# Nanobody substitutions against a Wbl-type domain protein

The target was a 4Fe-4S Wbl-type domain-containing protein from Intrasporangiaceae, possibly a single domain of it. The binder was a 118-residue nanobody, numbered here sequentially along its chain.

Target sequence: MGIGIDEFLEKRVRDDERLGREALAKMPTEDSRLLEASDGRVSATGWRILRDAALKREMIFSHDDYLELPADGRPPVVECVTCRELYPCQSLRIAVAVYADHPTYNPAWRPFEPDTRAD

Starting nanobody: QVQLQESGGGLVQAGGSLRLSCAASGTDISSHQTGWYRQAPGKEREFVATIGRYGRINYADSVKGRFTISRDNAKNTVYLQMNSLKPEDTAVYYCAVHLDRYTADLYWGQGTQVTVSS

Predicted complex (target, then binder):
């Protein structure tokens, strides 16, 4: 029984938050983000991980599934509450794809291919 | 197995307030979109308000600013606070939950009558 795309992403974000907090704990000064950001040192990496995790949490919240009951009698569909594309939307699929090498990733979540014939 | 029990409907004067409750069993409503819908006589059932699994709230334009949806996860209950009621709000109000995110199906409660008199 597979998990939902949003549950998968949330679990990966929790893993990343733990790693980010651990990295910051090894560099206890708050100024380490500014002093080491340009060379990619652990403290800068930890802060970056936490900021990226926060973005991904916002992606989950903003691109949630939504069942609209249309007033015009059209059949209801499950769509992204923000994009109004079929859920899961392309934006959520793209965000989740950064974890595509995780063993529990579902290949059905792959981002849609760009239309190479569109002009 | 999933059961939704609405309560709190009744007769109220225009400008008045009511609070509807939807107690759920057989499912954890914090894991699903849950919402309120209404059906006036001779009309199709229409969206009123929803709250998503992550707390995102949507309202129909006709109720924005007057109605407030909320959820108490510990009681597995969703509420609709209805203020500044108008006769046009007269309807049977239904609670529904969207259990399977990949199908366009809602599980419906039995409904509670709200009547707003002039």
């Amino acid at each position: 029984m597979g998990i939902g795309i949003d549950e998968f992403l949330e679990k990966r974000v929790r893993d990343d938050e733990r790693l980010g907090r651990e990295a910051l704990a090894k560099m206890p000064t708050e100024d380490s983000r500014l002093l080491e950001a340009s060379d990619g040192r652990v403290s800068a990496t930890g802060w970056r991980i936490l900021r990226d995790a926060a973005l991904k949490r916002e992606m989950i919240f903003s691109h949630d599934d939504y069942l609209e009951l249309p007033a015009d009698g059209r059949p209801p569909v499950v769509e992204c509450v923000t994009c109004r594309e079929l859920y899961p939307c392309q934006s959520l699929r793209i965000a989740v794809a950064v974890y595509a090498d995780h063993p529990t990733y579902n290949p059905a979540w792959r981002p849609f291919e760009p239309d190479t014939r569109a002009d | 197995q999933v059961q939704l029990q609405e309560s709190g409907g009744g007769l109220v004067q225009a400008g008045g307030s009511l609070r509807l409750s939807c107690a759920a069993s057989g499912t954890d409503i914090s894991s699903h979109q849950t919402g309120w819908y209404r059906q006036a006589p001779g009309k199709e059932r229409e969206f009123v308000a929803t709250i998503g699994r992550y707390g995102r709230i949507n309202y129909a334009d006709s109720v924005k600013g007057r109605f407030t949806i909320s959820r108490d996860n510990a009681k597995n209950t969703v509420y609709l606070q209805m203020n500044s009621l108008k006769p046009e709000d007269t309807a049977v109000y239904y609670c529904a939950v969207h259990l399977d995110r990949y199908t366009a199906d809602l599980y419906w409660g039995q409904g509670t009558q709200v009547t707003v008199s002039s």

The site on the target combined helical residues, including D6, I60 and F61, with loop residues D64 to L69, P76 to V78, V81, T82 and Y87. In the starting design, binder R53 and R101 formed salt bridges with the site's aspartates, while binder Y54 lay against target I60 and F61. Binder Q33, H98 and L106 gathered around target L67.

All structures and effects were computed, and none was measured by experiment. Each variant was built on the running best and compared with it, and every substitution was in the binder.

1. G to L at position 52, in CDR2, increased predicted affinity. The glycine had only grazed target D64, whereas the leucine rested against D64, Y66 and V81, probably filling space that a residue without a side chain had left empty. Binder R56 also gained a hydrogen bond to the backbone of target S62, although binder R53 lost its salt bridges to D64 and D65. This variant became the running best.

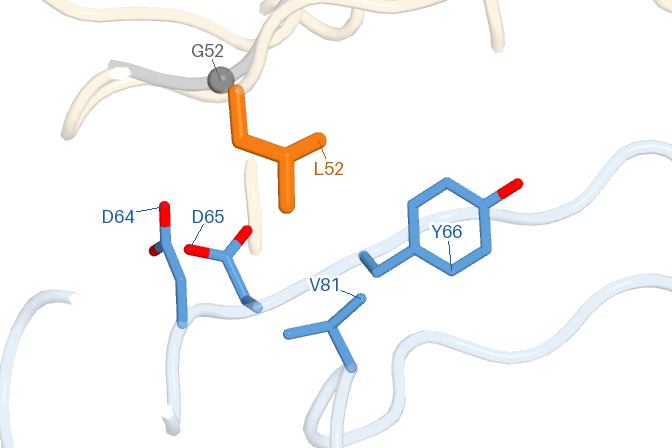
G to L at position 52 near target D64, D65, Y66 and V81, with the old residue gray, the new one orange and the target's residues blue. These views use one predicted model apiece and draw its polar contacts as dashes; the discussion ignores those that don't recur across predictions.

2. R to L at position 101, in CDR3, left predicted affinity about the same. The arginine's salt bridges to target D6 and D65 and its hydrogen bond to Y87 gave way to leucine packing against D65 and Y87. Binder R53 regained salt bridges to D64 and D65, which may have compensated. The substitution was not kept.

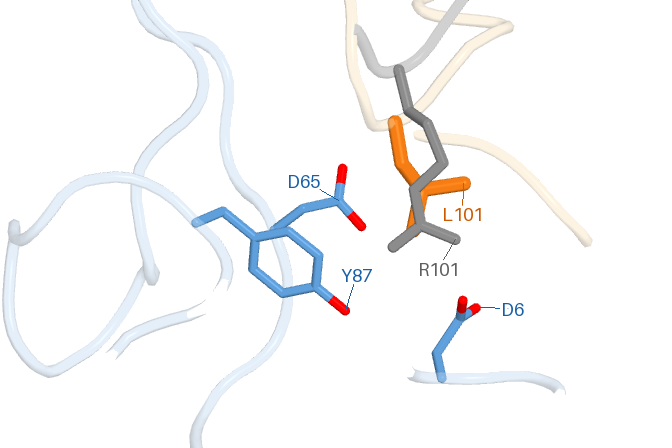
R to L at position 101, with target D6, D65 and Y87.

3. With N to Y at position 58, in CDR2, computed binding went down. The asparagine had only brushed target Y66 and V81. The tyrosine made fuller contact with V81, but binder Q33 lost its contact with Y66 and binder R56 its hydrogen bond to S62. The bulky ring may have disturbed its neighbors, and it was discarded.

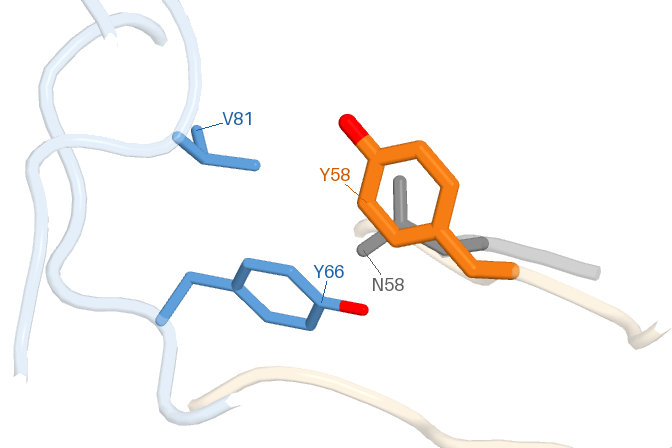
N to Y at position 58, with target Y66 and V81.

4. L to V at position 106, in CDR3, had no clear predicted effect. The leucine had touched target L67, and the shorter valine touched L69 instead. One nonpolar contact apparently stood in for the other, and the running best kept its leucine.

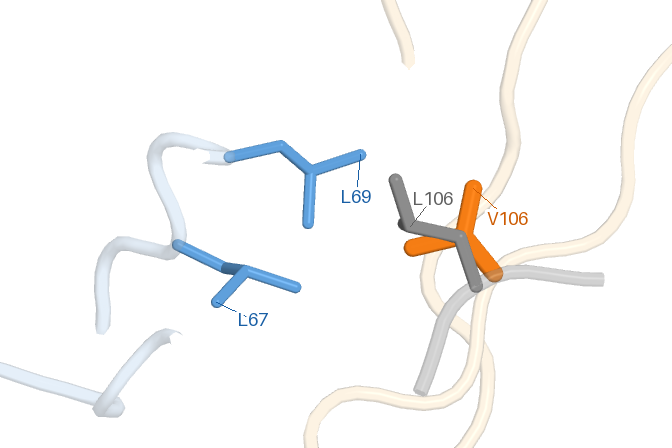
L to V at position 106, with target L67 and L69.

5. After L to P at position 52, predicted affinity was much lower. Proline held none of the leucine's contacts with target D64, Y66 and V81. Nearby, binder Y54 lost its hold on target D6 and binder R56 on F61, despite new contacts from binder R53 and Y102. Proline's short reach and constrained backbone may both have hurt CDR2, and the leucine stayed.

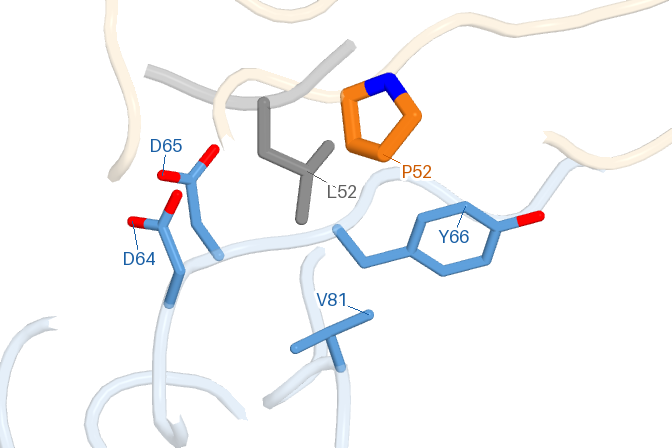
L to P at position 52, with target D64, D65, Y66 and V81.

6. Combining L to I at position 52, R to S at position 53 and A to G at position 104 sharply decreased predicted affinity. No reliable binding arrangement emerged. The original residues had supplied packing around target Y66 and V81, salt bridges to D6 and E7, and contact with P76, respectively. The loss could not be assigned to any one substitution, and none was kept.

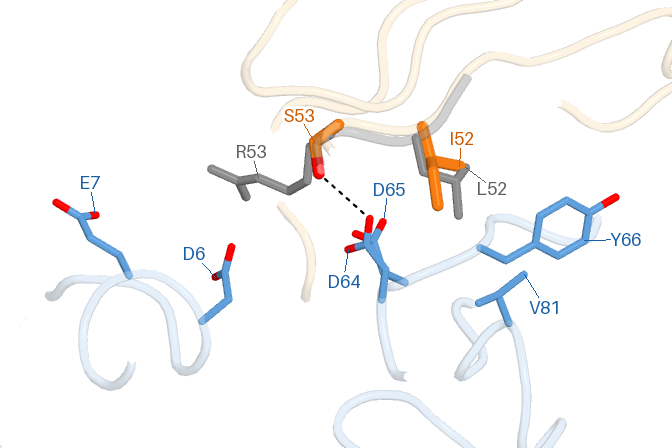
L to I at position 52 and R to S at position 53, with target D6, E7, D64, D65, Y66 and V81.

7. The predicted effect of L to F at position 106 was positive. Both side chains lay against target L67, and the only new contact was a salt bridge from binder R53 to target D65. The broader ring may have covered L67 more fully, but the contacts alone did not explain the gain. The running best now carried L52 and F106.

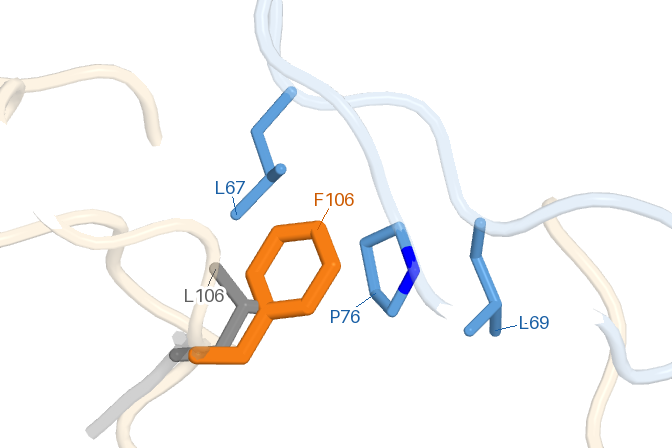
L to F at position 106, with target L67, L69 and P76.

8. L to K at position 52 made computed binding go down steeply. The nanobody could no longer be placed on the target with confidence. Although target D64 offered a nearby negative charge, the leucine had also been touching Y66 and V81, and burying a charged amine against those residues was probably costly. L52 was retained.

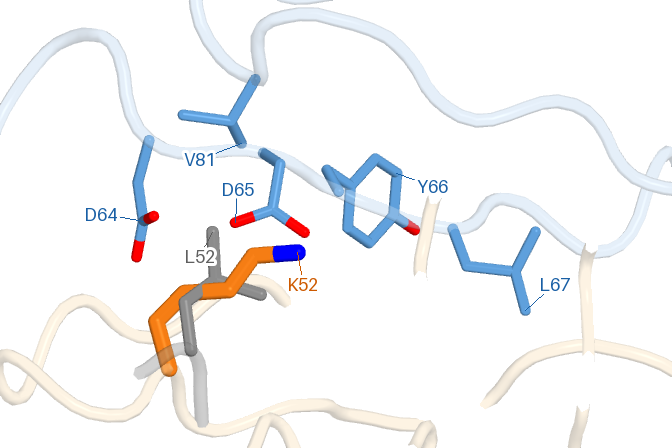
L to K at position 52, laid onto the earlier design's pose, with target D64, D65, Y66, L67 and V81.

9. Predicted affinity was essentially unchanged by F to Y at position 106. The tyrosine kept the contact with target L67, hydrogen-bonded to its backbone and reached L69. Framework residues Y37 and F47 of the binder gained contacts, while binder Q33 and R45 lost theirs with target Y66 and L69, respectively. The added hydrogen bond brought no net benefit, so F106 stayed.

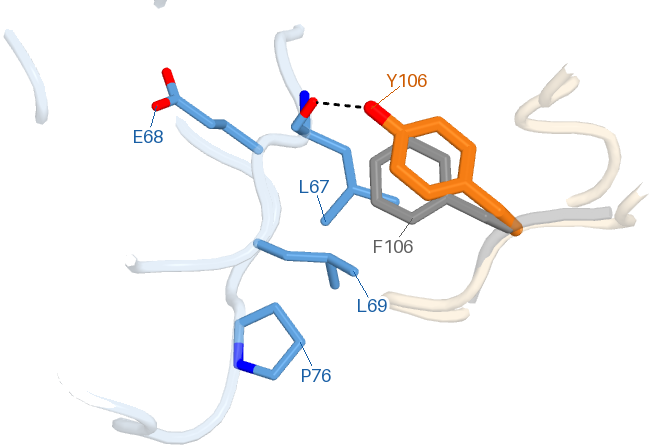
F to Y at position 106, with target L67, E68, L69 and P76.

10. H to R at position 98, in CDR3, left computed binding level. The arginine preserved the histidine's packing against target L67 and V78 and added a salt bridge to D65. Binder R53 meanwhile switched from D65 to target D6 and E7, so the charge pairs may simply have been redistributed. The histidine was kept.

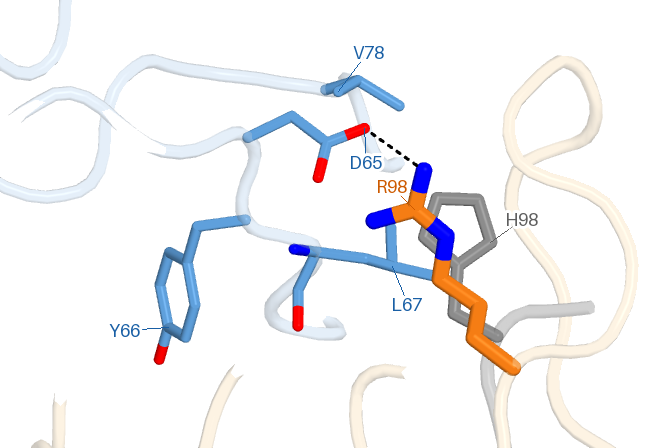
H to R at position 98, with target D65, Y66, L67 and V78.

11. Together, R to Y at position 53, A to G at position 104 and F to H at position 106 had a strongly negative predicted effect. Y53 kept the backbone hydrogen bond to target D64 but could not form the arginine's salt bridge to D65. G104 only skimmed P76, which the alanine had rested on. H106 touched both L67 and L69, but binder Q33 lost its packing against target Y66 and L67. Any of these changes could have contributed, and all were dropped.

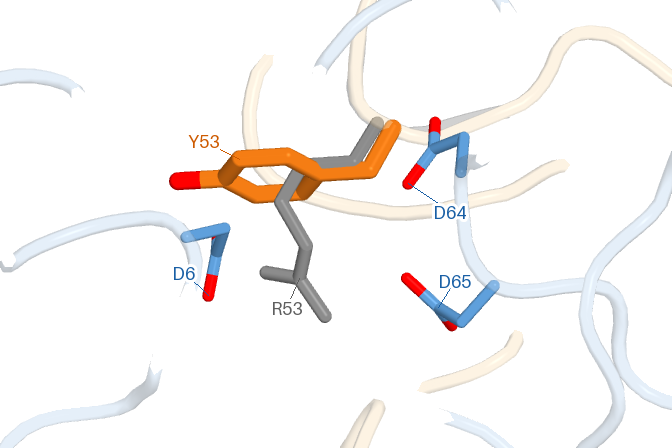
R to Y at position 53, with target D6, D64 and D65.

12. T to I at position 103, in CDR3, made no appreciable difference to predicted affinity. The threonine had scarcely reached target V78, and the isoleucine made no lasting contact. The extra nonpolar surface apparently had nothing to cover, and it was not carried forward.

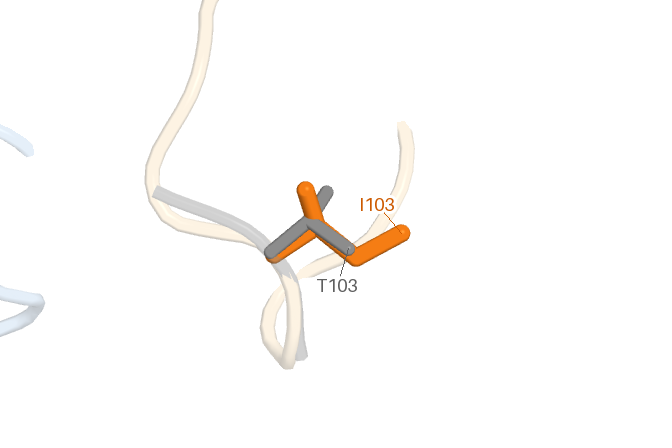
T to I at position 103, with no target residue close enough to be drawn.

13. With Q to D at position 33, R to K at position 101 and F to E at position 106, predicted affinity was far lower. No dependable complex was modelled. Q33, in CDR1, had hydrogen-bonded to the backbone of target L67, F106 had lain against that leucine, and R101 had paired with D6 and D65. Placing carboxylates beside a nonpolar residue in an already acidic site was a plausible cause, though it was not tested alone. The variant was discarded.

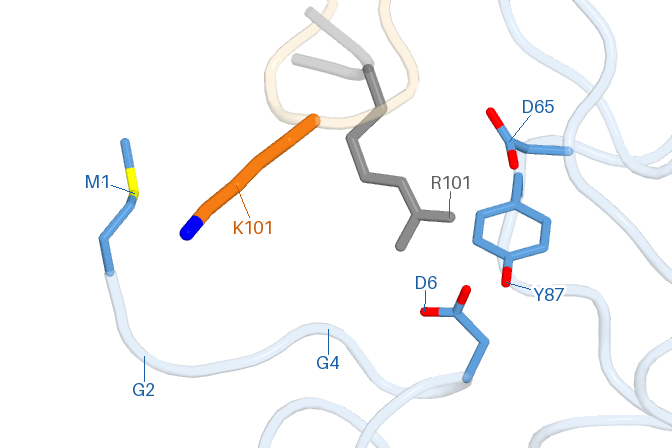
R to K at position 101, laid onto the earlier design's pose, with target residues including D6, D65 and Y87.

14. Computed binding held steady with T to V at position 50, A to F at position 104 and D to S at position 105. V50 met target Y66 more fully than the threonine had, and F104 extended the alanine's contact with P76 to L67, V77 and V78. Position 105 remained marginal, while binder Q33 lost its packing against L67. The wider nonpolar contact gave no net gain, and the running best was unchanged.

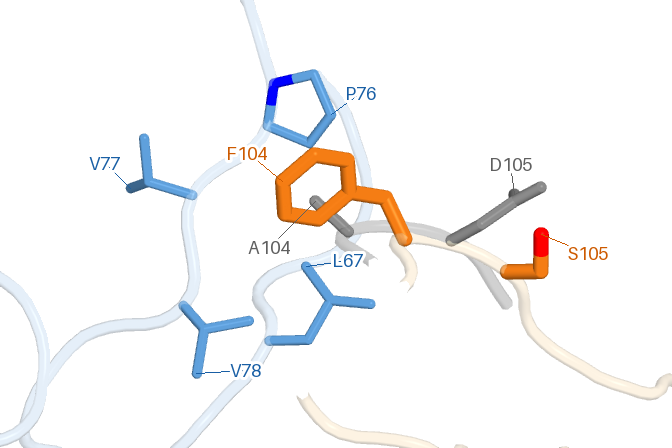
A to F at position 104 and D to S at position 105, with target L67, P76, V77 and V78.

15. Y to L at position 54, in CDR2, was neutral for predicted affinity. The leucine still lay against target I60, F61 and D64, but lacked the tyrosine's hydrogen bonds to D6 and D64. Binder R53 picked up a salt bridge to D6. This suggested that nonpolar packing mattered more here than the hydroxyl did. The substitution was not adopted.

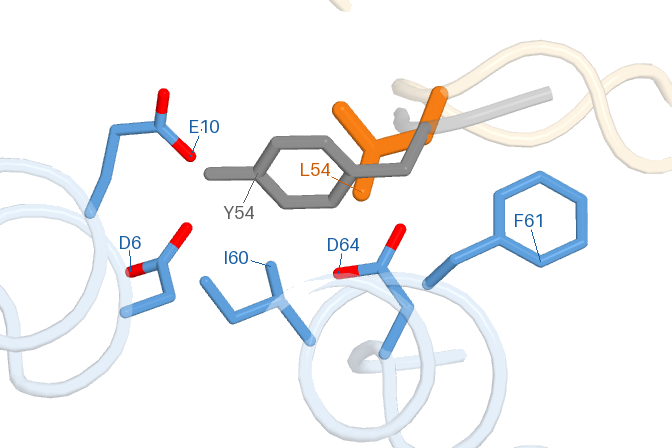
Y to L at position 54, with target D6, E10, I60, F61 and D64.

16. After F to I at position 106, predicted affinity was about the same. The isoleucine kept the contact with target L67 and added L69, while binder Y37 and F47 gained contacts with target L69 and E68, respectively. An aromatic ring thus seemed unnecessary, and the contacts did not explain why phenylalanine had outdone leucine. F106 remained.

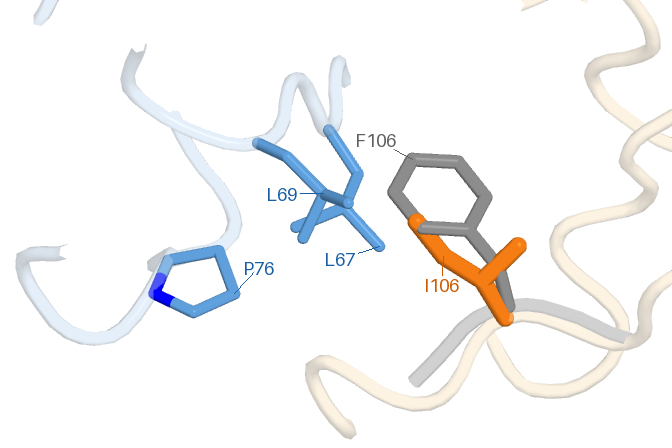
F to I at position 106, with target L67, L69 and P76.

17. L to Y at position 52, Y to S at position 54 and F to H at position 106 together decreased predicted affinity greatly. The position of the nanobody became uncertain. Tyrosine may have crowded target Y66 and V81, serine was probably too small to cover I60 and F61, and histidine offered L67 a more polar partner. These possibilities could not be separated, and nothing was kept.

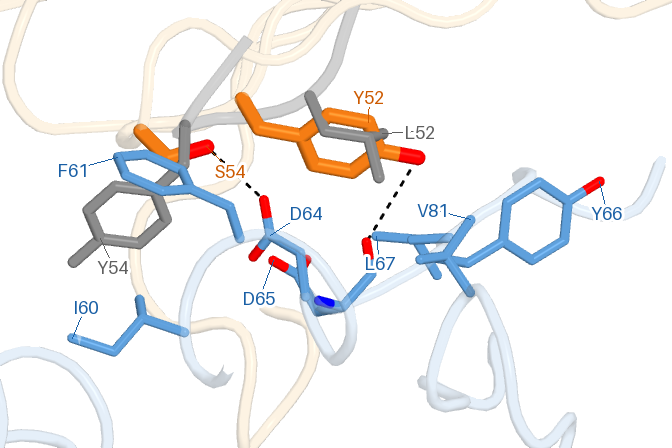
Y to S at position 54 and L to Y at position 52, with target residues including I60, F61, D64, Y66 and V81.

18. R to K at position 101, A to P at position 104 and F to L at position 106 had little combined predicted effect. The lysine preserved the salt bridges to target D6 and D65 and hydrogen-bonded to Y87. P104 and L106 kept the contacts with P76 and L67, respectively. Lysine was tolerated here, which pointed toward the acidic substitutions as the likelier problem in variant 13. The running best stood.

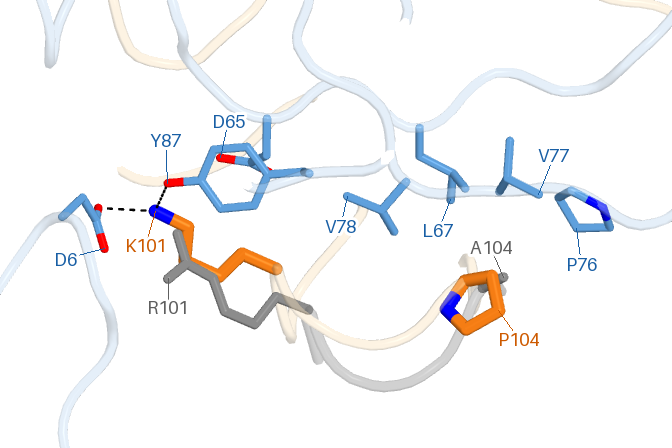
R to K at position 101 and A to P at position 104, with target residues including D6, D65, P76 and Y87.

19. With Y to F at position 54, I to T at position 57 and A to P at position 104, computed binding went up. F54 still covered target I60, F61 and D64 but lost the tyrosine's hydrogen bonds, while binder R53 gained a salt bridge to D6. Neither residue at position 57 made persistent contact. P104 reached V77 as well as P76, and may have stiffened CDR3. Binder Y37 and F47 gained contacts, while Q33 and R45 lost packing. No substitution could be credited alone, and all three entered the running best.

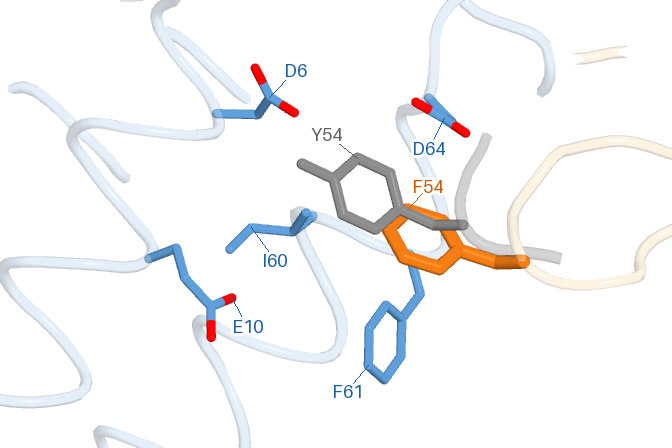
Y to F at position 54, with target D6, E10, I60, F61 and D64.

Variant 19 was the best design overall, carrying L52, F54, T57, P104 and F106 in place of the starting residues. Its predicted affinity was much higher than that of the starting design, and its interface was modelled with confidence.

Final nanobody: QVQLQESGGGLVQAGGSLRLSCAASGTDISSHQTGWYRQAPGKEREFVATILRFGRTNYADSVKGRFTISRDNAKNTVYLQMNSLKPEDTAVYYCAVHLDRYTPDFYWGQGTQVTVSS

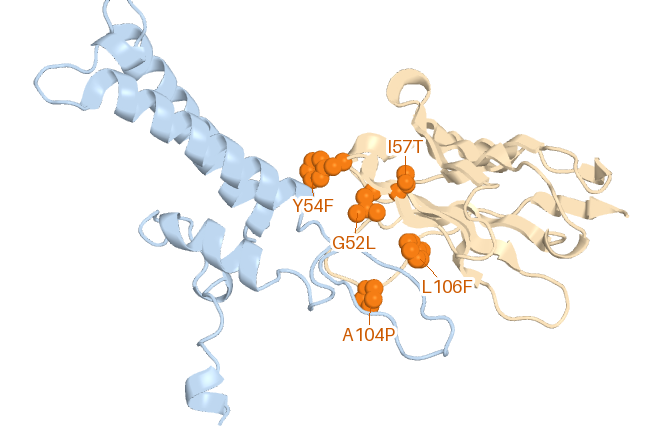
The whole final complex, with the target pale blue, the binder pale orange and the side chains that differ from the start as orange spheres.

For this target, the predictions favored nonpolar packing flanked by positive charge. The clearest preference was for leucine at binder position 52, against target Y66 and V81. Position 54 suited a sizeable hydrophobic side chain over target I60 and F61, with no need for a hydroxyl. Position 106 suited phenylalanine against target L67, with tyrosine and isoleucine comparable, and position 104 accepted alanine or proline against target P76.

Binder R53 and R101 paired with the target's acidic group of D6, D64 and D65. Position 101 tolerated leucine or, in combination, lysine, whereas R53 was only replaced within combinations that fared badly. Binder Q33 retained its hydrogen bond to the backbone of target L67 in the final design.

The predictions argued against glycine, proline or lysine at position 52 and against tyrosine at position 58. With less certainty, because the substitutions came in groups, they also disfavored acidic residues at positions 33 and 106, serine at 54, glycine at 104 and histidine at 106.